Engineer: The target is a CopG family ribbon-helix-helix protein from Cyanobacteriota: MKKPLVAGRIPPAWHAQLLTLQEETGKSQSELVKEAIGLYLKKTDTESVAAMNRRLKRLEKQYKKLTALI

The starting antibody Fv, numbered sequentially along each chain, is: VH: QVQLVQSGAEVKKPGASVKVSCKASGYSSTSIVINWVRQAPGQGLEWMGWIFIYNGDKDYAQKVQGRVTMTADTSTSTAYMDLRSLRSDDTAVYYCARYPGSGGPPGLDVWGQGTTVTVSS VL: DIVMTQTPLSLSVTPGQPASISCKSSQSLLESNGNSYLYWYLQKPGQPPQLLIYEASKRASGVPDRFSGSGSGTDFTLKISRVEAEDVGIYYCMQNLEYPITFGQGTKVEIK

The two are predicted to dock like this:
């Protein structure tokens, strides 16, 4: 194994959302964790963090619209 | 508008096994994390574990580890909890409860009606 | 395991009067995002539990505004501003910070 492994513990509520995201995206838990770390490290720039927060809020709105229709 | 419908009441002898089902219905997807919670007569609530219906990922409470098997059938959106080597202190109402997917309140927001399991000689 | 302790265990209330239930955890339920992972449930007679409050203070959909939650860290309170007959049952606090998920022992609320 050439890449280092890091780990952290998360609340059950976050874990349930991560599981749901695996189904929605088709990605493994490992892929999602790696993407999250990569996103965070690129967000050391204040502009990048702000842009990603705006995207997250937009996706949350879209999700709420979809669940409201069901 | 997700509903969780559980199988009917069971009466078992010590040493037997019981398998409780929990079918998710409504407009929800197979993206459902089912938690199993039991309640002995006149007692509080005890968490037993969880299973993700989509892929069968699961984990069990230590107290029941080795005696419980949780499975899922994705095609029917049904979770199962199989408890083996039953003892009298396993007498309880067994609930399934779900975590919603992204965008819902992060907690056990929908509960099944409960399945009474009675273990007596 | 995080131990959840409720007080009182039983409460008799005259209709229209307020009620207050305390829940204390053996460890802080506060996560790095500033949320406390404390939940309140009501189990009406013969029914499964129903979610009232999530993340200490947020009301679940359809829950009347006479129910409010407060607290952070280890000390939490559920308040009912005016108890109605339909509020009868057993109230449970639950922590959702770590596995295993654990519940308080319950507070039975009755109408006098």
């Amino acid at each position: 194994m050439k890449k280092p492994l890091v780990a952290g513990r998360i609340p059950p509520a976050w874990h349930a959302q991560l599981l749901t995201l695996q189904e929605e995206t088709g990605k493994s838990q490992s892929e999602l964790v790696k993407e999250a770390i990569g996103l965070y490290l690129k967000k050391t720039d204040t502009e990048s963090v702000a842009a990603m927060n705006r995207r997250l809020k937009r996706l949350e709105k879209q999700y709420k619209k979809l669940t409201a229709l069901i | 508008q997700v509903q969780l419908v559980q199988s009917g009441a069971e009466v078992k002898k010590p040493g037997a096994s019981v398998k409780v089902s929990c079918k998710a219905s409504g407009y929800s997807s197979t993206s459902i994390v089912i938690n199993w919670v039991r309640q002995a007569p006149g007692q509080g609530l005890e968490w037993m574990g969880w299973i993700f219906i989509y892929n069968g990922d699961k984990d069990y409470a230590q107290k029941v580890q080795g005696r419980v098997t949780m499975t899922a059938d994705t095609s029917t959106s049904t979770a199962y909890m199989d408890l083996r080597s039953l003892r009298s202190d396993d007498t309880a109402v067994y609930y399934c409860a779900r975590y919603p997917g992204s965008g819902g309140p992060p907690g056990l927001d929908v509960w099944g009606q409960g399945t009474t399991v009675t273990v007596s000689s | 395991d995080i131990v959840m302790t409720q007080t009182p265990l039983s409460l008799s209330v005259t209709p229209g009067q307020p009620a207050s239930i305390s829940c204390k955890s053996s460890q802080s339920l506060l996560e790095s995002n500033g949320n406390s992972y404390l939940y309140w449930y009501l189990q009406k007679p013969g029914q499964p539990p129903q979610l009232l409050i999530y993340e200490a203070s947020k009301r679940a959909s359809g829950v009347p505004d006479r129910f409010s939650g407060s607290g952070s860290g280890t000390d939490f309170t559920l308040k009912i501003s005016r108890v109605e007959a339909e509020d009868v049952g057993i109230y449970y606090c639950m922590q959702n910070l770590e596995y295993p998920i654990t519940f308080g022992q319950g507070t039975k609320v009755e109408i006098k």

Analyst: All structures and binding effects here come from computation rather than measurement.

Engineer: The first step is heavy T30D, in CDR-H1. What happens?

Analyst: The starting design has no reliable pose, so the threonine's contacts are unknown. The mutant ranks about the same and is not kept. Its placement is also uncertain.

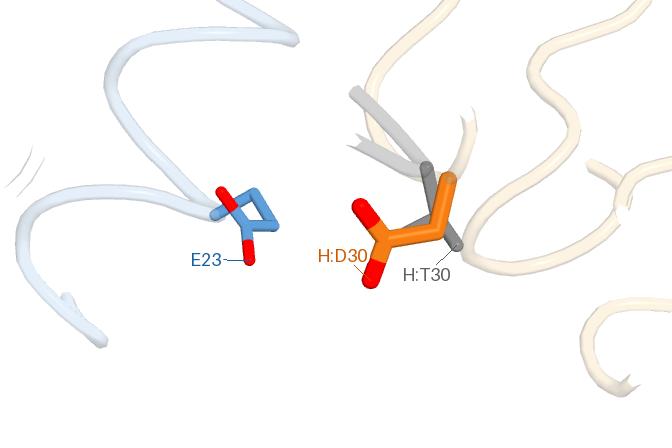
Heavy T30D with target E23, old binder overlaid on the new pose; close-ups show old side chains gray, new ones orange and target residues blue. Dashes in these pictures mark polar contacts in a single prediction; a bond that most other predictions lack is treated as absent in the text.

Engineer: What about heavy Y54G, in CDR-H2?

Analyst: The tyrosine's partners are likewise unknown. Losing the ring is predicted to be tolerated, but the starting design remains the current lead. The glycine makes no consistent contact.

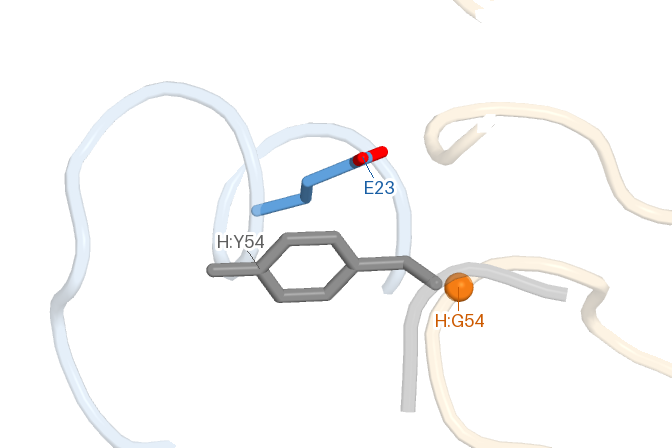
Heavy Y54G with target E23.

Engineer: And heavy Y99L, in CDR-H3?

Analyst: This tyrosine cannot be placed either. The mutant ranks higher and becomes the current lead. Leucine rests against target P12, A13 and A16, and its aliphatic side chain probably suits these small, nonpolar helix residues.

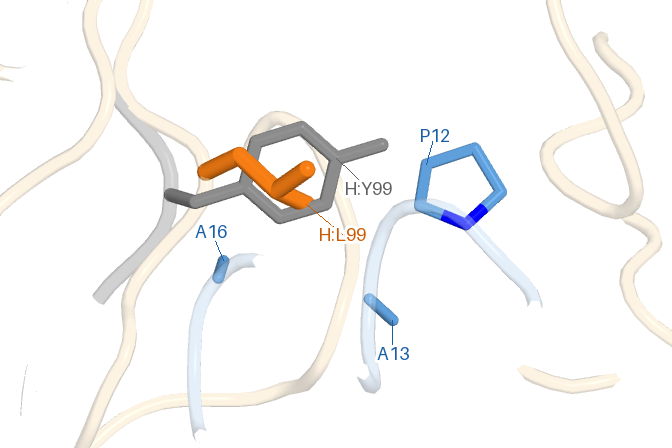
Heavy Y99L with target P12, A13 and A16, old binder overlaid on the new pose.

Engineer: How do heavy S102A, light N33F and light N96D fare together?

Analyst: Heavy S102 in CDR-H3 grazes target T20 and E24, light N33 in CDR-L1 lies against target W14, and light N96 in CDR-L3 meets target P12. The combination is a predicted loss and is dropped. Its pose is uncertain, and no single mutation can be blamed.

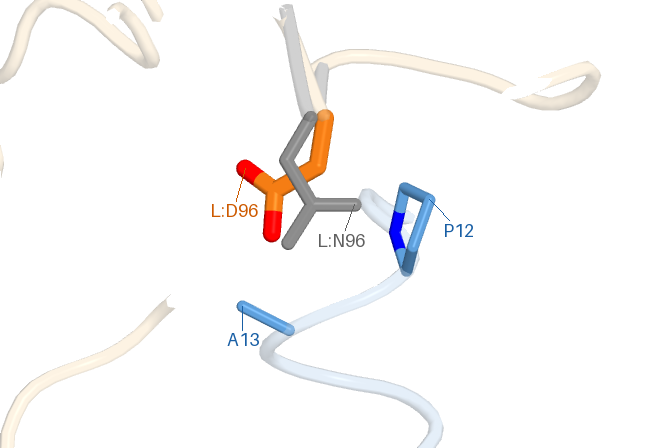
Light N96D with target P12 and A13, old binder overlaid on the new pose.

Engineer: What does heavy S102T do alone?

Analyst: The serine only brushes target T20 and E24. The ranking is essentially unchanged, so serine stays. Threonine touches the same residues just as lightly, suggesting that its extra methyl adds little.

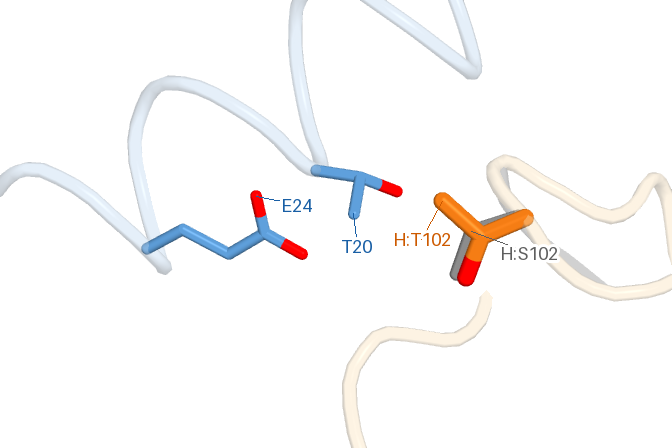
Heavy S102T with target T20 and E24, old binder overlaid on the new pose.

Engineer: Next is heavy F52L, in CDR-H2.

Analyst: The phenylalanine sits against target L19. The mutant is expected to be a weaker binder and is set aside. It has no dependable pose. Leucine is still hydrophobic, so the ring's size or flat shape may be what matters.

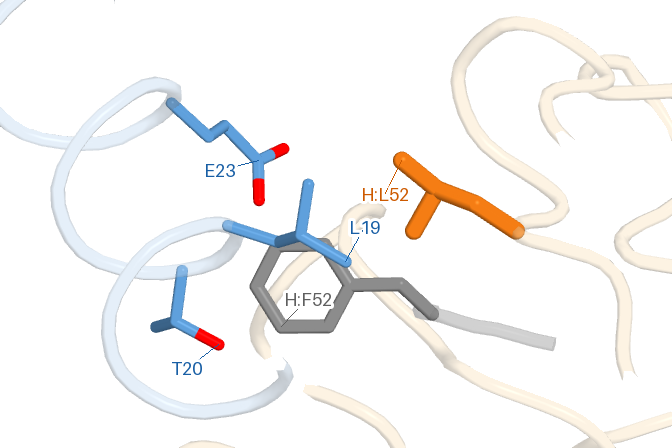
Heavy F52L with target L19, T20 and E23.

Engineer: And heavy F52R with light Y37L?

Analyst: Heavy F52 covers target L19, while light Y37 in CDR-L1 hydrogen-bonds to target W14. The pair ranks lower, so both aromatics stay. The new contacts are unclear. Arginine puts a charge near a nonpolar residue, and leucine lacks a hydrogen-bonding side chain, so either could contribute.

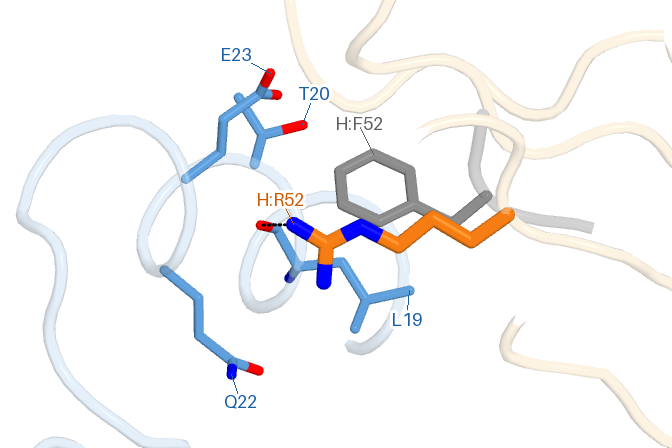
Heavy F52R with target L19, T20, Q22 and E23.

Engineer: The next step combines heavy S31Q, heavy Y54A and light N33D.

Analyst: Heavy S31 in CDR-H1 hydrogen-bonds to target E23, heavy Y54 leans on that glutamate, and light N33 meets target W14. This design is predicted to bind more tightly and becomes the current lead. Heavy Q31 and A54 lie against target E23, now joined by heavy F52, while light D33 stays against target W14. A smaller residue at heavy 54 may let the loop settle closer, but the mutations' effects cannot be separated.

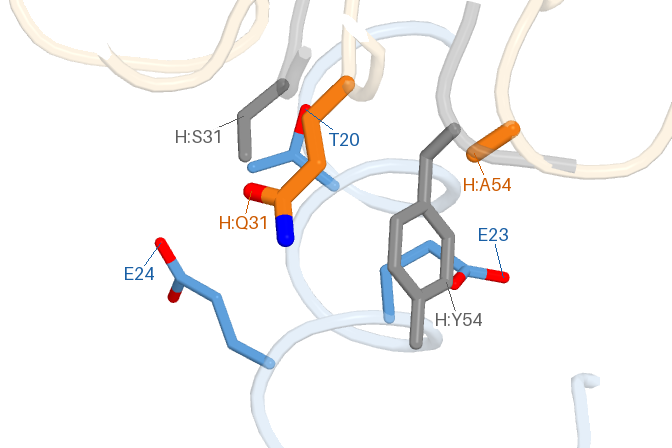
Heavy S31Q and Y54A with target T20, E23 and E24.

Engineer: What about light E31D, in CDR-L1?

Analyst: The glutamate lies along target P11, a loop residue, and W14 in the adjoining helix. Shortening it is predicted to be damaging, so glutamate stays. Aspartate only skims both, although light Y37 gains contact with target P11. Since the charge is unchanged, lost reach is the likely cause.

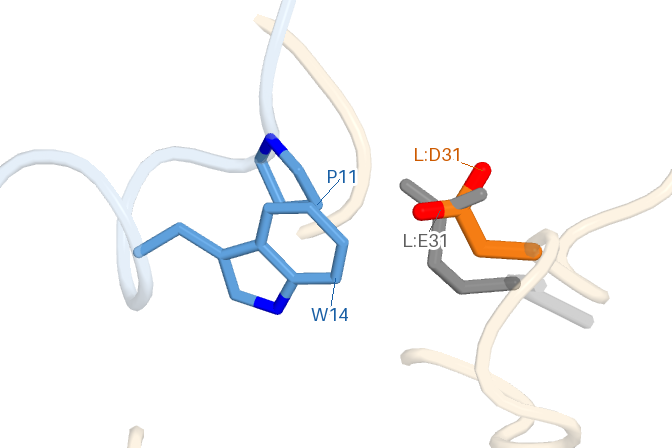
Light E31D with target P11 and W14.

Engineer: How about heavy L99Y and P106I, both in CDR-H3?

Analyst: Heavy L99 covers target P12, A13 and A16, and heavy P106 grazes target A13. The result is a predicted loss, and neither is kept. Tyrosine retains leucine's partners, while isoleucine has no lasting contact. Heavy Q31 gains a backbone hydrogen bond with target T20, heavy V33 meets target L19, and heavy F52 meets target T20, but light N96 loses target P12. The bulkier tyrosine may shift the fit, consistent with the earlier preference for leucine, though isoleucine could also contribute.

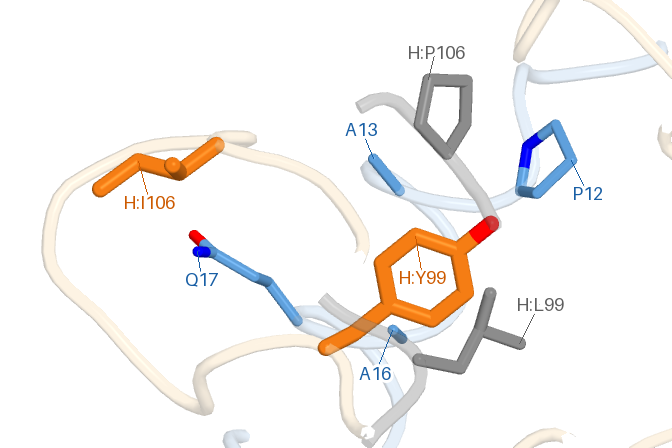
Heavy L99Y and P106I with target P12, A13, A16 and Q17.

Engineer: What follows from heavy Q31S, F52Y and P106R?

Analyst: Beforehand, heavy Q31 meets target E23, heavy F52 spans target L19 and E23, and heavy P106 brushes target A13. The set is predicted to be tolerated, without displacing the current lead. Serine and tyrosine both hydrogen-bond to target E23, and tyrosine also rests on target L19 and hydrogen-bonds to its backbone. Arginine lies against target A13, while heavy A54 loses target E23. The new bonds may merely repay the cost of taking polar groups out of water.

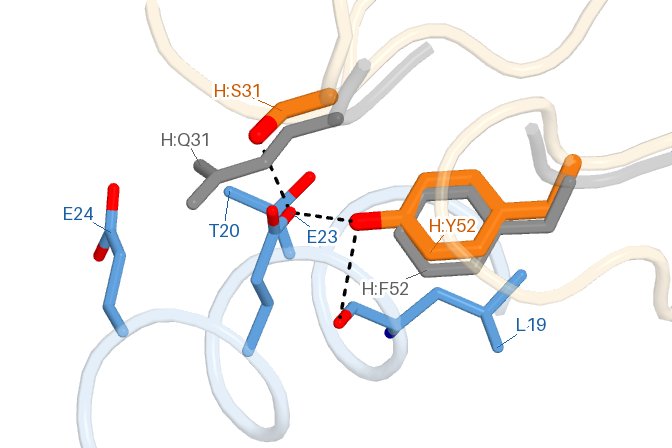
Heavy F52Y and Q31S with target L19, T20, E23 and E24.

Engineer: Next come heavy P100V, heavy G101S and light E31I.

Analyst: In CDR-H3, heavy P100 skims target A16, and heavy G101 skims target A16, Q17 and T20. Light E31 lies along target P11 and W14. This variant ranks far lower and is discarded. It cannot be placed reliably. Replacing proline and glycine may reshape the loop, and isoleucine may lack glutamate's reach, but neither effect is isolated.

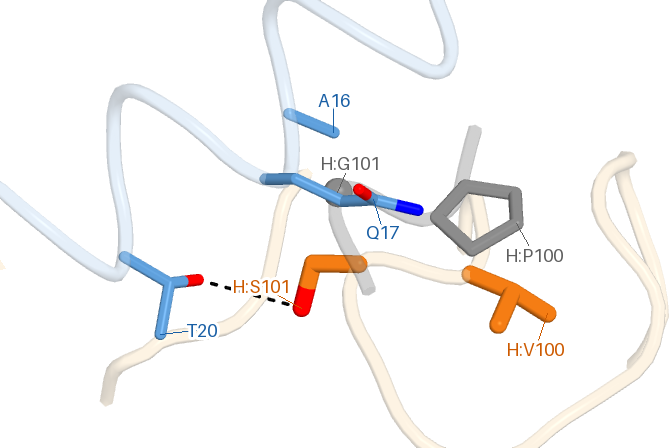
Heavy G101S and P100V with target A16, Q17 and T20.

Engineer: And heavy Q31T with light N96G?

Analyst: The glutamine contacts target E23, and the asparagine target P12. Together the mutations are predicted to be advantageous, and both enter the current lead. Threonine stays against target E23, while glycine only brushes target P11 and P12. These contacts do not explain the gain.

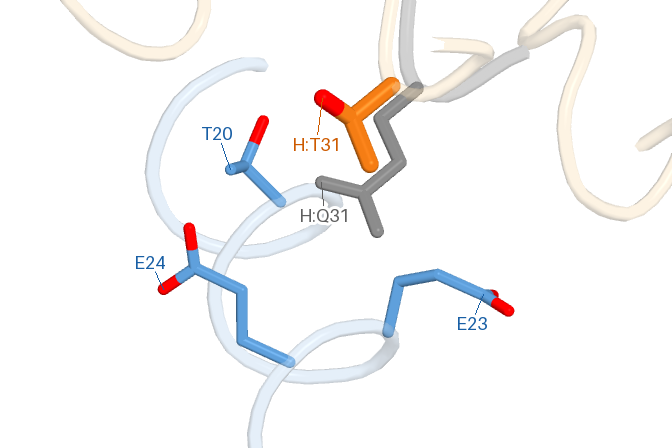
Heavy Q31T with target T20, E23 and E24.

Engineer: What about heavy D57K, S102K and P106F?

Analyst: The old contacts are all faint: heavy D57 in CDR-H2 with target L19, heavy S102 with target T20, and heavy P106 with target A13 and Q17. The ranking holds about level, so the current lead stands. Heavy K102 rests on target T20 and forms a salt bridge with target E24, heavy K57 grazes target L19, and heavy F106 has no consistent partner. The bridge may be worth little, or another mutation may offset it.

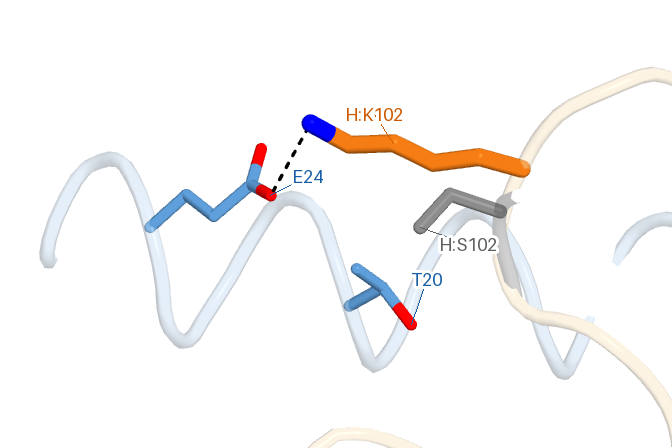
Heavy S102K with target T20 and E24.

Engineer: How do heavy T31S and P106Y compare?

Analyst: The threonine sits against target E23, and the proline skims target A13 and Q17. Predicted binding is about the same, and neither is carried forward. Serine now meets target T20 and tyrosine rests on target Q17, apparently an even trade.

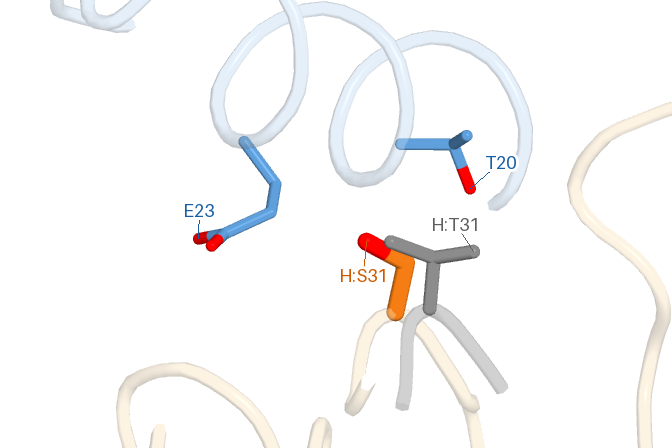
Heavy T31S with target T20 and E23.

Engineer: And heavy D57K, S102K and P105I?

Analyst: Heavy D57 grazes target L19, heavy S102 grazes target T20, and heavy P105 in CDR-H3 has no persistent contact. This is a predicted gain and becomes the current lead. Heavy K102 lies against target E24 and forms a salt bridge with it, heavy K57 brushes target H15 and L19, and heavy I105 finds no regular partner. The same lysines bring no gain alongside heavy P106F, so adding heavy I105 or retaining heavy P106 seems to matter, perhaps through loop shape.

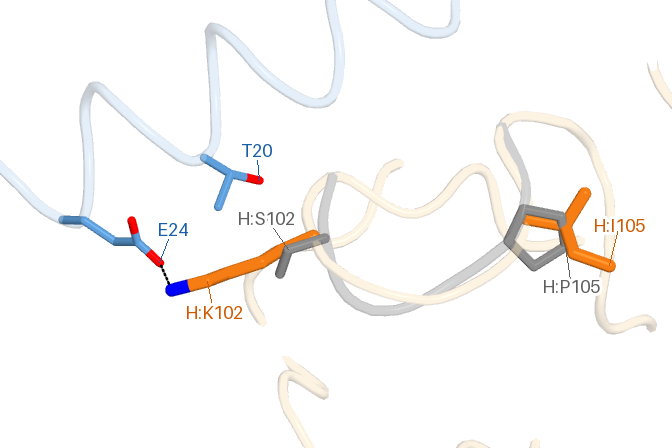
Heavy S102K and P105I with target T20 and E24.

Engineer: Which design is best overall?

Analyst: That last one, carrying heavy S31T, Y54A, D57K, Y99L, S102K and P105I, plus light N33D and N96G. It ranks far higher than the start, with moderate confidence in its predicted interface. Its sequence is: VH: QVQLVQSGAEVKKPGASVKVSCKASGYSSTTIVINWVRQAPGQGLEWMGWIFIANGKKDYAQKVQGRVTMTADTSTSTAYMDLRSLRSDDTAVYYCARLPGKGGIPGLDVWGQGTTVTVSS VL: DIVMTQTPLSLSVTPGQPASISCKSSQSLLESDGNSYLYWYLQKPGQPPQLLIYEASKRASGVPDRFSGSGSGTDFTLKISRVEAEDVGIYYCMQGLEYPITFGQGTKVEIK

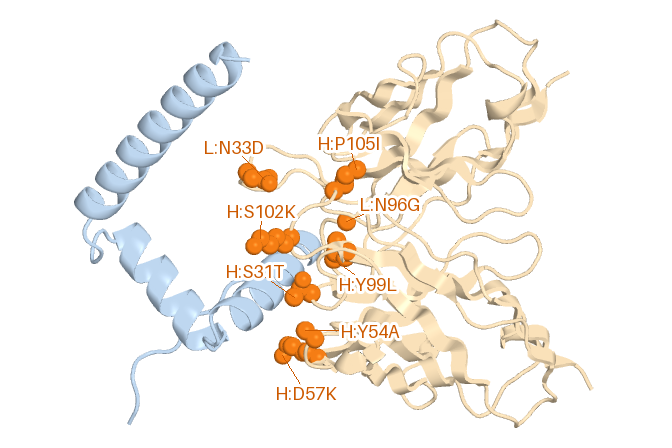
The final complex, with the target pale blue, the binder pale orange and side chains that differ from the start as orange spheres.

Engineer: What does this target want from a binder?

Analyst: The predictions favor nonpolar coverage of one helical stretch: leucine at heavy 99 against target P12, A13 and A16, and an aromatic ring at heavy 52 against target L19 and E23. Heavy V33 on target A16, heavy W50 on target H15 and L19, and light Y99 on target P12 complete that surface, though none is varied.

Around target P11 and W14, they favor glutamate at light 31, with light D33 and the hydrogen-bonding light Y37 also meeting the tryptophan. Toward target T20, E23 and E24, they favor small residues at heavy 31 and 54 and lysine at heavy 102, though these gain only in combinations, as does glycine at light 96.

They argue against shortening light E31, removing the ring at heavy 52 or restoring tyrosine at heavy 99. Less certainly, they discourage replacing heavy P100, heavy G101 or light Y37. Extra hydrogen bonds or a salt bridge do not guarantee tighter predicted binding.